# Nanobody variants against a Hyphomicrobiales DUF4160 domain-containing protein

Target sequence: MPEIVRLNQCRICIYPGDHVPPHFHVRGPGWTASIQIGSFQVLKGSGPKSALEEAIRWARMPANLHRLCDEWRRLNERD

Starting nanobody, numbered sequentially rather than by an antibody scheme: QVQLVESGGGVVQPGRSLRLSCAASGFTFSGFAMGWYRQAPGKQRELVAYIYAGVNIGRYADSVKGRFTISRDNSKNTMYLQMNSLKPEDTAVYYCARRLYSRRREDYWGQGTQVTVSS

A model of the two together, with the target as the first chain:
């Protein structure tokens, strides 16, 4: 499981073989959502607003954004 | 159809700067990571700089770190490469490319622009 980080209300994951645009998954008990890297728009799924906001706050921090971008490239872009 | 057109190449002396541009059309530019590649005669193409989709975050080959800066303006469908402190070893044809995400190689290239650094 390519879990990037576990937060208070959710986990953030990036999976290999995923489709464009680059995104990360936010998962919690009984729910999952995917959020586009950069725009932070929800692409698919849903979750508690507070959990999604926690995930986005984490993802917006510069070091964390760089990590998400690098992990998406590592798992989904080769050459 | 996807089109990528490079511009900004030229002949310059060592230590000088050039700015390359890549005008993109035929696709949703902001949704794709983009790259600058270069190829010197008799050598394999190499990735010089890479910019993530939707963000101005770049990654660089070790040989150009600190000298080159990649950027994008999604409102103009244009990617840039600012090349400072140019060296003779930077001489090459420079290509922009759209990156595929699903383990496929880049499938779209521009025609290239020549950069020549000589004294």
């Amino acid at each position: 499981m390519p879990e990037i980080v576990r937060l208070n209300q959710c986990r953030i994951c990036i999976y290999p073989g995923d489709h464009v645009p680059p995104h990360f998954h936010v998962r919690g008990p009984g729910w999952t959502a995917s959020i586009q890297i950069g725009s932070f728009q929800v692409l698919k799924g849903s979750g508690p607003k507070s959990a999604l906001e926690e995930a986005i706050r984490w993802a917006r921090m510069p070091a964390n954004l760089h990590r998400l971008c690098d992990e998406w490239r590592r798992l989904n872009e080769r050459d | 159809q996807v089109q990528l057109v490079e511009s900004g190449g030229g002949v310059v002396q060592p230590g000088r700067s050039l700015r390359l541009s890549c005008a993109a059309s035929g696709f949703t530019f902001s949704g794709f990571a983009m790259g600058w590649y270069r190829q010197a005669p008799g050598k394999q193409r190499e990735l010089v700089a890479y910019i993530y989709a939707g963000v101005n975050i770049g990654r660089y080959a070790d040989s150009v770190k600190g000298r080159f800066t990649i950027s994008r303006d999604n409102s103009k469908n244009t990617m840039y490469l600012q090349m400072n402190s140019l060296k003779p070893e930077d001489t090459a044809v420079y290509y922009c490319a759209r990156r595929l995400y699903s383990r496929r190689r880049e499938d779209y290239w521009g025609q290239g622009t020549q950069v020549t650094v000589s004294s």

All structures and binding outcomes here are predictions from modelled interfaces, not measurements.

## The CDR3 flank and CDR2

The first variant carries Glu106→Asp, shortening a CDR3 residue that has no stable contact with the target. Put simply, the binder is predicted to stick just as before. Asp106 also makes no lasting contact, and a new salt bridge from binder Arg99 to target Asp79 brings no evident benefit. The starting design remains the parent sequence, the best so far and the base for the next variant.

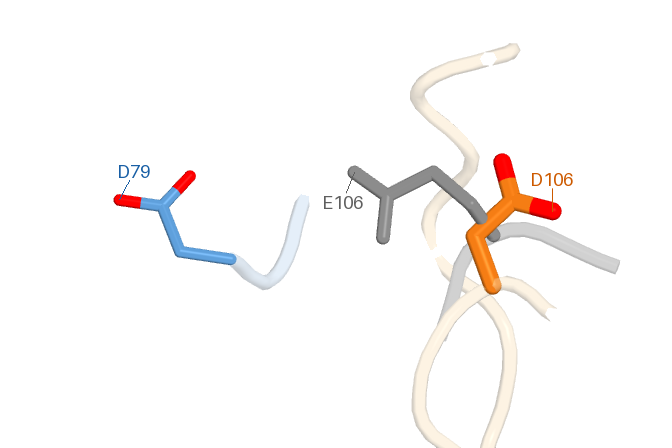
Glu106→Asp with target Asp79, showing the old side chain in gray, the new one in orange and the target in blue. Throughout, dashed lines are the polar contacts of just the one model drawn; the description keeps to bonds found in a majority of the models.

Tyr50→Gln/Arg105→Asn changes CDR2 and CDR3 together. Tyr50 lies against target Arg73 and Glu77 and hydrogen-bonds to the latter, while Arg105 has no steady partner. The predicted effect on affinity is detrimental, and the pair is dropped. The variant cannot be placed reliably on the target. Losing the tyrosine's ring and hydroxyl is the likelier cause, though neither mutation is tested alone.

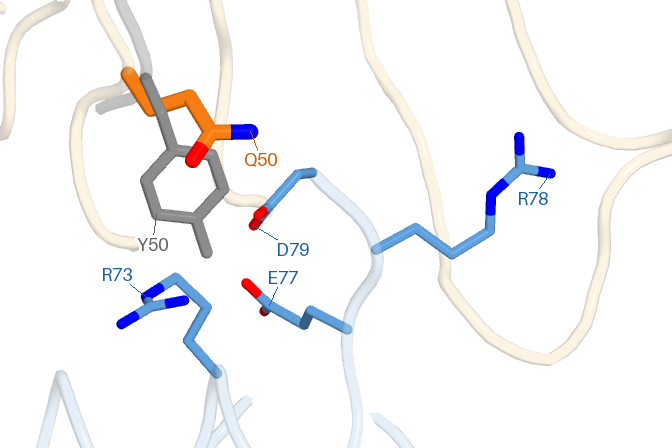
Tyr50→Gln with target Arg73, Glu77, Arg78 and Asp79.

## CDR1, CDR3 and the target's loops

Gly31→Glu adds a side chain in CDR1, where the glycine only grazes target Pro21 and Pro22. This mutation is expected to strengthen the complex, and it enters the parent sequence. Glu31 rests against target Pro21, and binder Arg99 now packs against target Asp79. No salt bridge appears for the glutamate, so the gain probably comes from added contact surface.

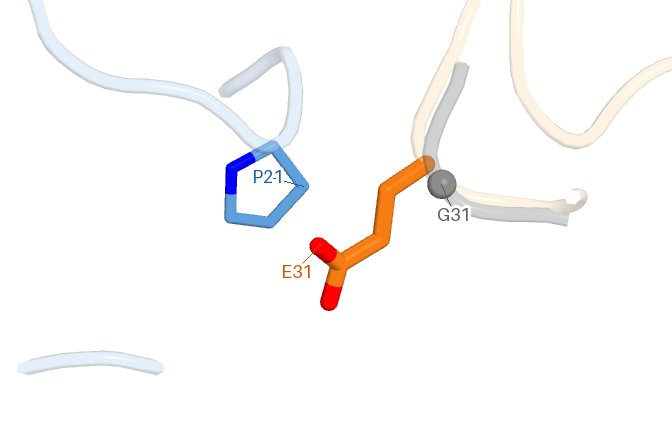
Gly31→Glu with target Pro21.

Tyr101→Gln/Ser102→Arg alters the middle of CDR3. Tyr101 contacts target Val20, Trp72 and Glu77, while Ser102 touches target Asn76 and pairs with its backbone. In the predictions, this variant performs better than the parent sequence and replaces it.

Gln101 keeps the Val20 contact and adds a backbone hydrogen bond to target Arg78. Arg102 retains the Asn76 pairing, lies along target residues 76–78 and hydrogen-bonds to the backbone of target Arg74, Leu75 and Glu77. Binder Arg99 gains a salt bridge to Glu77, and binder Arg104 a backbone hydrogen bond to Arg78. Arginine plausibly suits the exposed carbonyls where the target's helix ends, but the credit belongs to the pair.

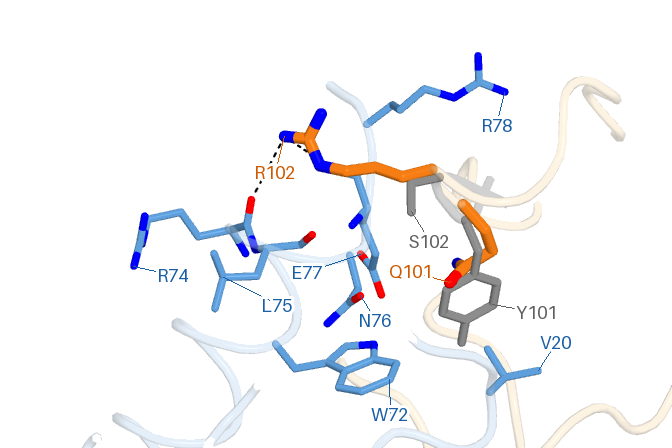
Tyr101→Gln/Ser102→Arg with target Val20, Trp72 and Arg74 through Arg78.

Arg59→Leu/Arg103→Lys replaces two arginines. Arg59 forms a salt bridge with target Asp70, and Arg103 lies along target Gly17, Asp18 and His19, hydrogen-bonding to the Gly17 backbone. Put simply, the modelled binder sticks less tightly, so both arginines stay. Leu59 merely brushes target Arg73, and Lys103 keeps only the packing against Gly17. Either the lost charge pair or the reduced hold on the loop could be responsible.

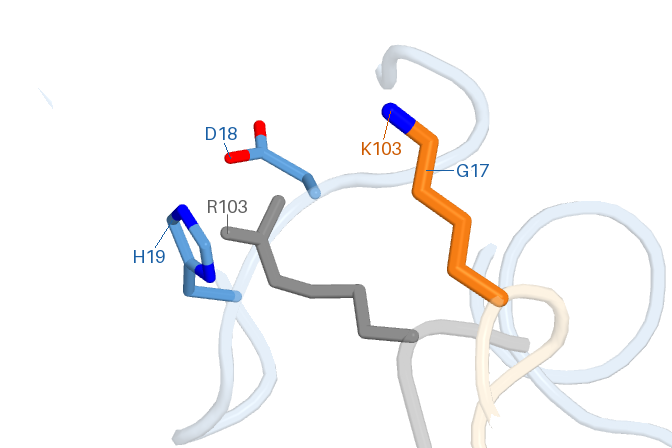
Arg103→Lys with target Gly17, Asp18 and His19.

## CDR3 and the target's C-terminal tail

In Ile57→Leu/Leu100→Pro/Arg104→Glu, the outgoing Ile57 touches Leu65 and His66 on the target's helix. Leu100 packs against target Arg78, and both it and Arg104 hydrogen-bond to that residue through their backbones. The computed effect on affinity is beneficial, and all three mutations are carried forward.

Pro100 and Glu104 preserve the Arg78 contacts, while Leu57 has no stable partner in this model. Target Arg78 gains a salt bridge with binder Asp107 and a backbone hydrogen bond with binder Glu106, though it loses its packing with binder Arg102. Binder Arg103 also loosens its hold on target Gly17 and His19. Proline may stiffen CDR3, and a more negative loop may better accommodate Arg78.

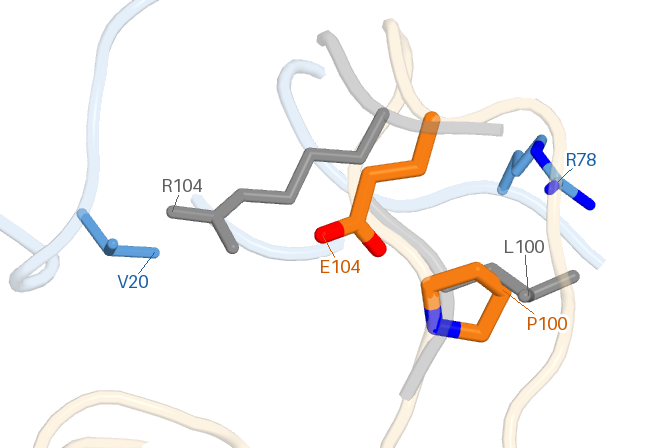
Leu100→Pro/Arg104→Glu with target Val20 and Arg78.

Next is Arg99→Phe/Gln101→Leu/Arg103→Gly. Arg99 forms salt bridges with target Glu77 and Asp79 and bonds to the Arg78 backbone, Gln101 touches target Val20, and Arg103 skims target Gly17. These mutations are expected to weaken the complex and are discarded. The binder adopts a different pose, with Phe99 on target Val20 and Pro21, Leu101 on target Gln36, Gln41 and Leu43, and Gly103 paired with the Leu43 backbone. The more hydrophobic loop seems to settle on a less favorable surface.

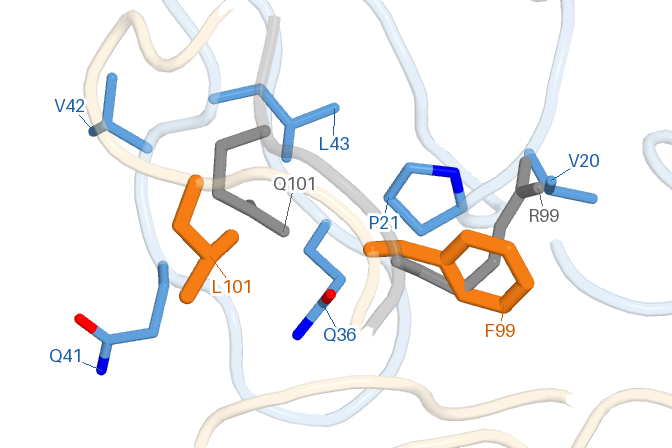
Arg99→Phe/Gln101→Leu, with the old binder laid onto the new pose, and target Val20, Pro21, Gln36 and Gln41 through Leu43.

Glu31→Asp/Arg99→Lys/Asp107→Met changes the residue lying on target Val20 and Pro21, the arginine bridging target Glu77 and Asp79, and the aspartate paired with target Arg78. This variant is predicted to perform worse than the parent sequence, which stands. Asp31 keeps its packing, but Lys99 hardly reaches the tail and Met107 has no steady contact. Binder Phe32, Tyr50 and Glu106 also lose contacts. A looser grip on the tail is the likely cause, although the mutations' shares cannot be separated.

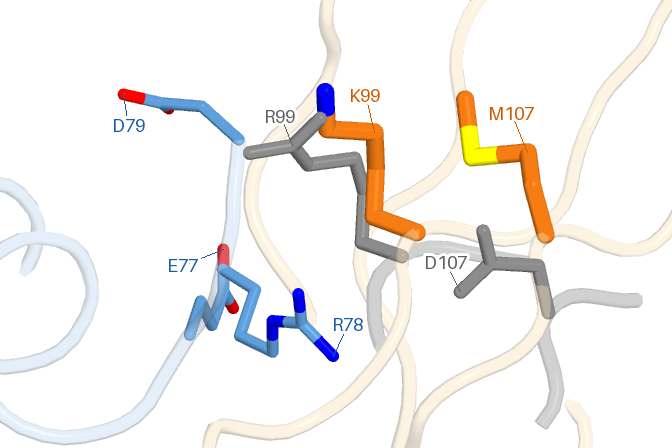
Arg99→Lys/Asp107→Met with target Glu77, Arg78 and Asp79.

## The target's helix and neighboring loops

Ala33→Val/Tyr52→Phe enlarges an alanine that grazes target Glu77 and removes the hydroxyl from a tyrosine that touches target Cys69 and hydrogen-bonds to Asp70. Put simply, the binder is predicted to stick far less tightly, and the pair is rejected. Val33 presses on Glu77, while Phe52 sits among target Pro22, Ile37, Cys69 and Trp72 without the Asp70 bond. Binder Arg103 gains contacts with target Gly17 and His19, but binder Tyr50 loses both its packing and its hydrogen bond to Glu77. One possibility is that valine crowds Glu77 away from Tyr50.

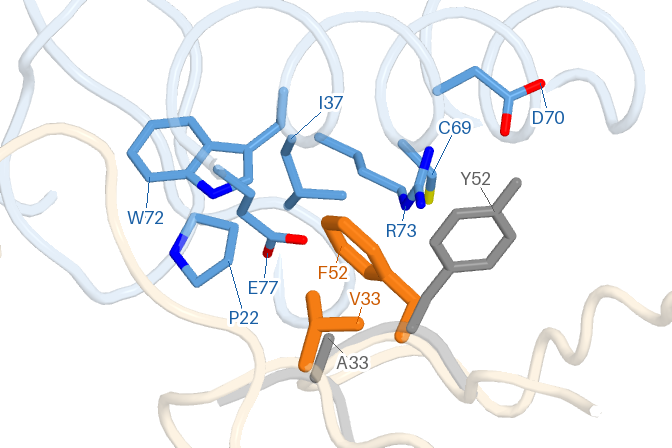
Ala33→Val/Tyr52→Phe with target Pro22, Ile37, Cys69, Asp70, Trp72, Arg73 and Glu77.

Arg105→Tyr replaces a residue that hydrogen-bonds through its backbone to target Arg78. No effect on affinity is expected, and the parent sequence keeps its arginine. Tyr105 makes the same bond, which probably explains why the side chain matters little. Elsewhere, binder Arg103 gains packing against target Gly17 and binder Arg99 loses its bond to the Arg78 backbone.

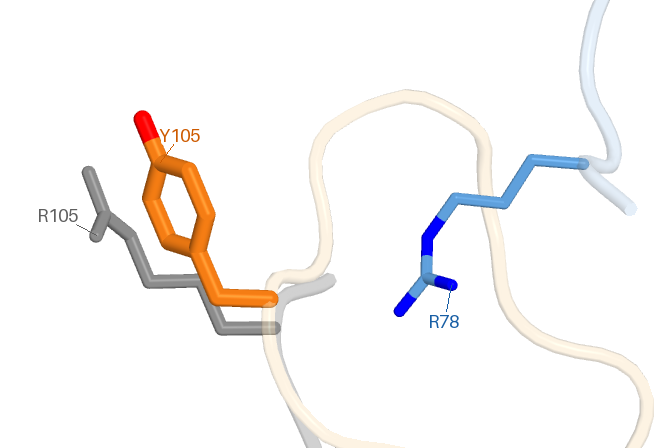
Arg105→Tyr with target Arg78.

Tyr52→Met/Arg59→Tyr changes the CDR2 partners of target Asp70: Tyr52 hydrogen-bonds to it while touching target Cys69, and Arg59 supplies a salt bridge. The pair is expected to weaken the complex and is not kept. Met52 still touches Cys69, and Tyr59 hydrogen-bonds to Asp70 and leans on target Arg73. New contacts elsewhere, including binder Val55 with target Ile37, do not compensate. Both variants lacking Arg59 fare worse, suggesting that its charge matters, though each carries another mutation.

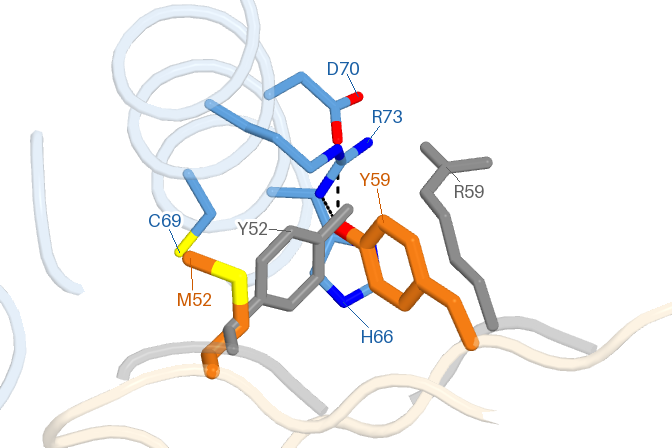
Tyr52→Met/Arg59→Tyr with target His66, Cys69, Asp70 and Arg73.

Phe32→Trp enlarges the CDR1 ring that rests on target Val20. In the model, this variant performs on par with the parent sequence, so Phe32 stays. Trp32 contacts the same valine, and binder Arg102 adds a bond to the backbone of target Arg74. The larger ring apparently finds no further useful surface.

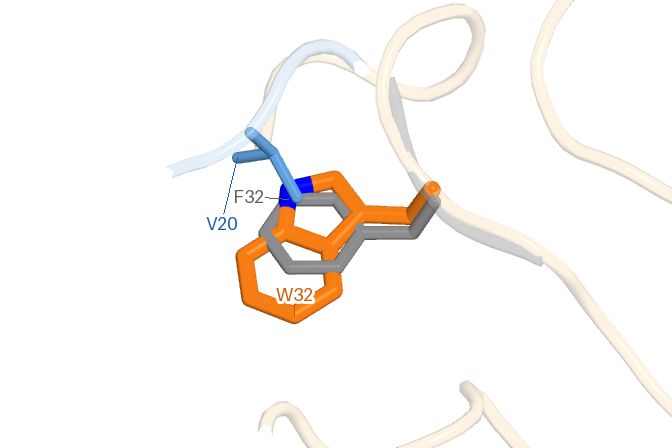
Phe32→Trp with target Val20.

## Around target Glu77, Arg78 and Asp79

Asp107→Tyr replaces the binder's salt-bridge partner for target Arg78. The predicted effect on affinity is strongly detrimental, and Asp107 is retained. Tyr107 only brushes target Asp79. Binder Phe32 loses its packing against target Val20, while target Glu77 loses its packing with binder Tyr50 and its salt bridge with binder Arg99. As a single mutation, this is good evidence for the aspartate's importance, probably as an anchor that holds the tail in place.

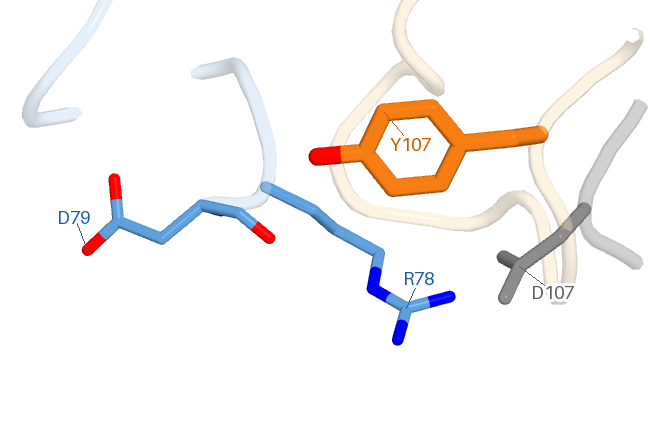
Asp107→Tyr with target Arg78 and Asp79.

Ala33→Gly/Gln101→Leu trims the alanine just within reach of target Glu77 and replaces the glutamine on target Val20. Put simply, the modelled binder holds on less tightly, and neither mutation is kept. The new residues make much the same contacts as the old. Binder Tyr50 loses its packing against Glu77 and binder Arg99 its bond to the target Arg78 backbone, but other contacts form nearby. These shifts do not clearly explain the result.

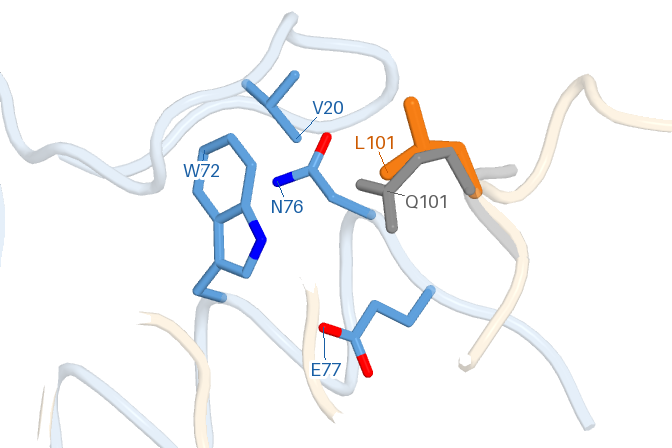
Gln101→Leu with target Val20, Trp72, Asn76 and Glu77.

Tyr52→Ser/Arg99→Ile removes the tyrosine that touches target Cys69 and bonds to Asp70, along with the arginine that bridges target Glu77 and Asp79 and bonds to the Arg78 backbone. The pair is expected to strengthen the complex, and the variant becomes the parent sequence.

Ser52 scarcely reaches Cys69, and Ile99 packs against Glu77 and Asp79. Binder Leu57 now meets Cys69, framework Leu47 meets Asp79, and binder Gln101 bonds to the backbone of target Asn76. Binder Tyr50 loses its Glu77 packing and binder Arg105 its Arg78 bond. Smaller side chains may let the surfaces settle together differently, outweighing the lost polar contacts. The Tyr52 hydrogen bond and Arg99 salt bridges are dispensable in this combination, so their loss alone may not explain the earlier setbacks.

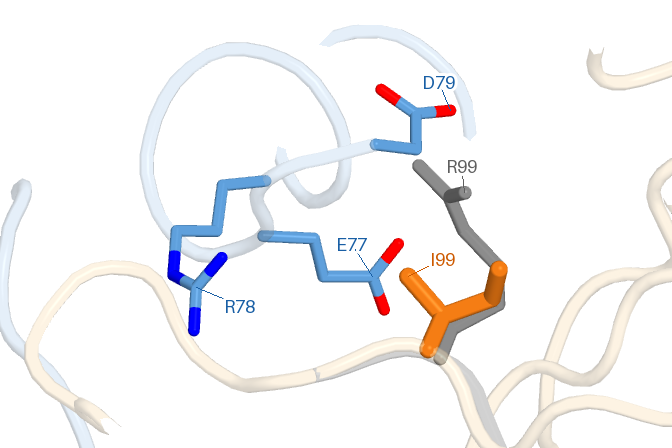
Arg99→Ile with target Glu77, Arg78 and Asp79.

## Between target Val20 and the tail

Glu31→Leu/Phe32→Trp/Pro100→Asp spans CDR1 and CDR3. Glu31 touches target Val20 and Pro21, Phe32 touches Val20, and Pro100 lies against target Arg78 and pairs with its backbone. This variant is predicted to perform far worse than the parent sequence and is dropped. No dependable pose emerges, so contacts cannot explain the loss. Since Trp32 is tolerated alone in an earlier parent, suspicion falls on Leu31, Asp100 or the combination.

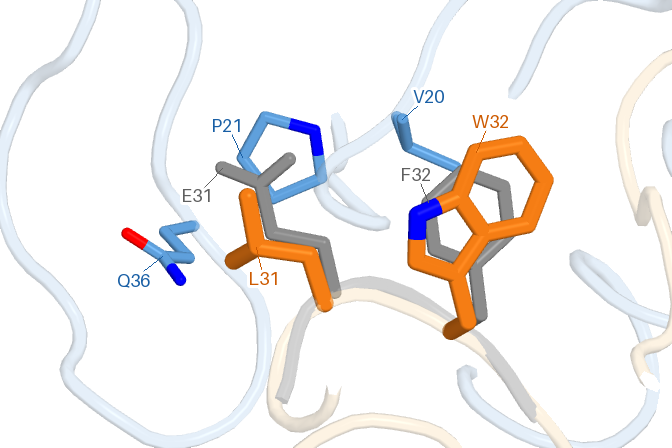
Glu31→Leu/Phe32→Trp, laid onto the earlier design's pose, with target Val20, Pro21 and Gln36.

Ile99→Arg/Gln101→Gly restores arginine where isoleucine packs against target Glu77 and Asp79, and removes the side chain that touches target Val20 and bonds to the Asn76 backbone. The computed effect on affinity is strongly detrimental, so the parent sequence stands. Arg99 regains its bonds to target Arg78 and Asp79 but sits near the like-charged target Arg73, while Gly101 only skims the tail. Binder Glu31, Leu47 and Val55 lose packing contacts, although Tyr50 regains its Glu77 packing. Charge repulsion and a more flexible CDR3 may both contribute.

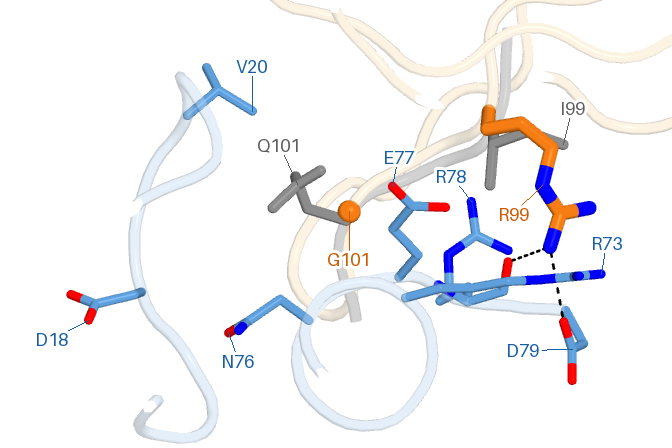
Ile99→Arg/Gln101→Gly with target Asp18, Val20, Arg73 and Asn76 through Asp79.

## CDR2 at target His66 and Cys69

Leu57→Pro replaces the leucine lying against target His66 and Cys69. This mutation is expected to weaken the complex greatly and is rejected. The model finds no reliable binding arrangement. Proline restricts the backbone and lacks an amide hydrogen, so it may distort CDR2 as well as remove the leucine's packing.

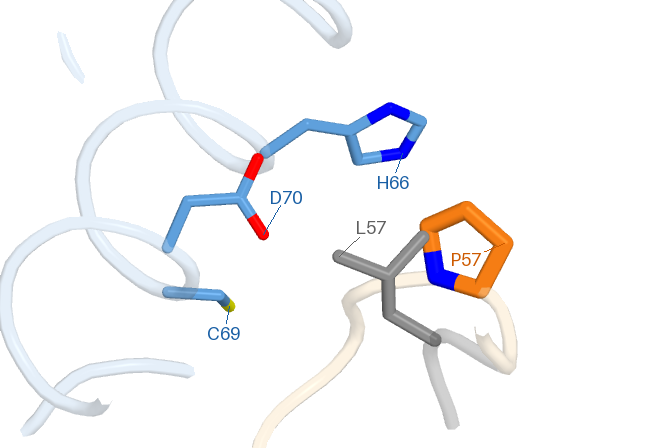
Leu57→Pro, laid onto the earlier design's pose, with target His66, Cys69 and Asp70.

Phe32→Tyr/Leu57→Phe/Arg105→Gly changes the ring on target Val20, the leucine on target His66 and Cys69, and an arginine that grazes target Arg78. In the predictions, this variant performs far worse than the parent sequence and is not kept. Its pose is too uncertain to assign contacts. Phenylalanine may be too bulky beside the helix, or glycine may loosen CDR3, but no single mutation can be blamed.

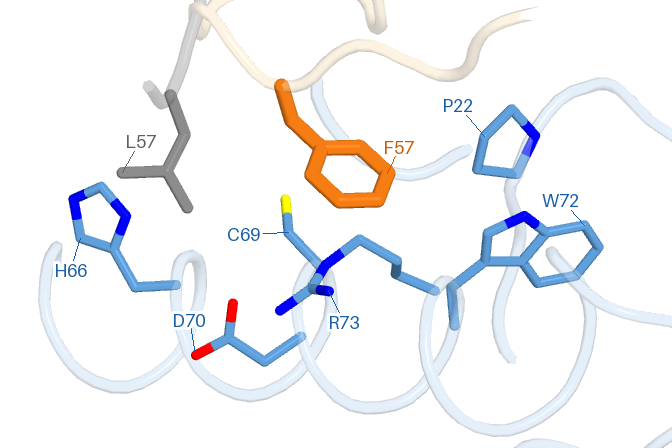
Leu57→Phe with target Pro22, His66, Cys69, Asp70, Trp72 and Arg73.

## The whole interface

The best design is the parent sequence established by Tyr52→Ser/Arg99→Ile. It has a confidently modelled interface and is predicted to bind far better than the starting nanobody. Its full set of mutations is Gly31→Glu/Tyr52→Ser/Ile57→Leu/Arg99→Ile/Leu100→Pro/Tyr101→Gln/Ser102→Arg/Arg104→Glu.

Final sequence: QVQLVESGGGVVQPGRSLRLSCAASGFTFSEFAMGWYRQAPGKQRELVAYISAGVNLGRYADSVKGRFTISRDNSKNTMYLQMNSLKPEDTAVYYCARIPQRREREDYWGQGTQVTVSS

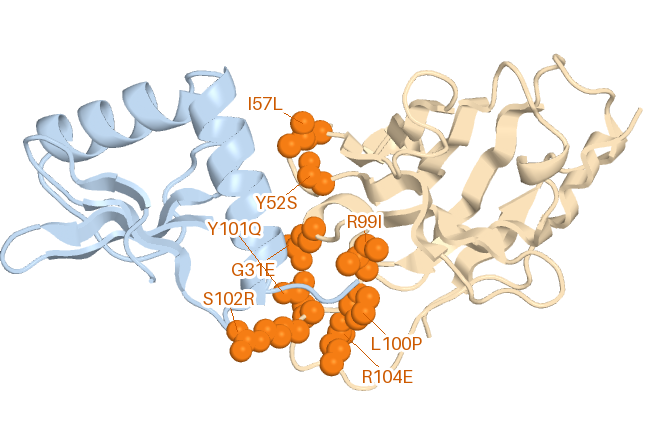
The final complex, with the target in pale blue, the binder in pale orange and side chains that differ from the start as orange spheres.

## What the target wants from a binder

The predictions favor a CDR3 that holds the end of the target's helix and its tail. Target Arg78 is central, taking a salt bridge from binder Asp107 and backbone hydrogen bonds from binder Pro100, Glu104 and Glu106. The acidic side chain at 107 has the clearest support. Also favored, though only tested in combinations, are aliphatic Ile99 together with small Ser52, and polar Gln101 and Arg102, which bond to the target's backbone.

Along the helix, the models favor binder Tyr50 for target Arg73 and Glu77, a positive Arg59 for target Asp70, and aliphatic side chains at binder positions 55 and 57 around target Cys69. At target Val20 and Pro21, they prefer glutamate to glycine at binder position 31 and accept phenylalanine or tryptophan at 32. Binder positions 105 and 106 tolerate tyrosine and aspartate, respectively.

The predictions argue most directly against proline at binder position 57 and against giving up the aspartate at 107. With less certainty, because the mutations come in groups, they also disfavor replacing binder Ala33, Tyr50, Arg59, Pro100 or Arg103, and putting leucine or glycine at 101.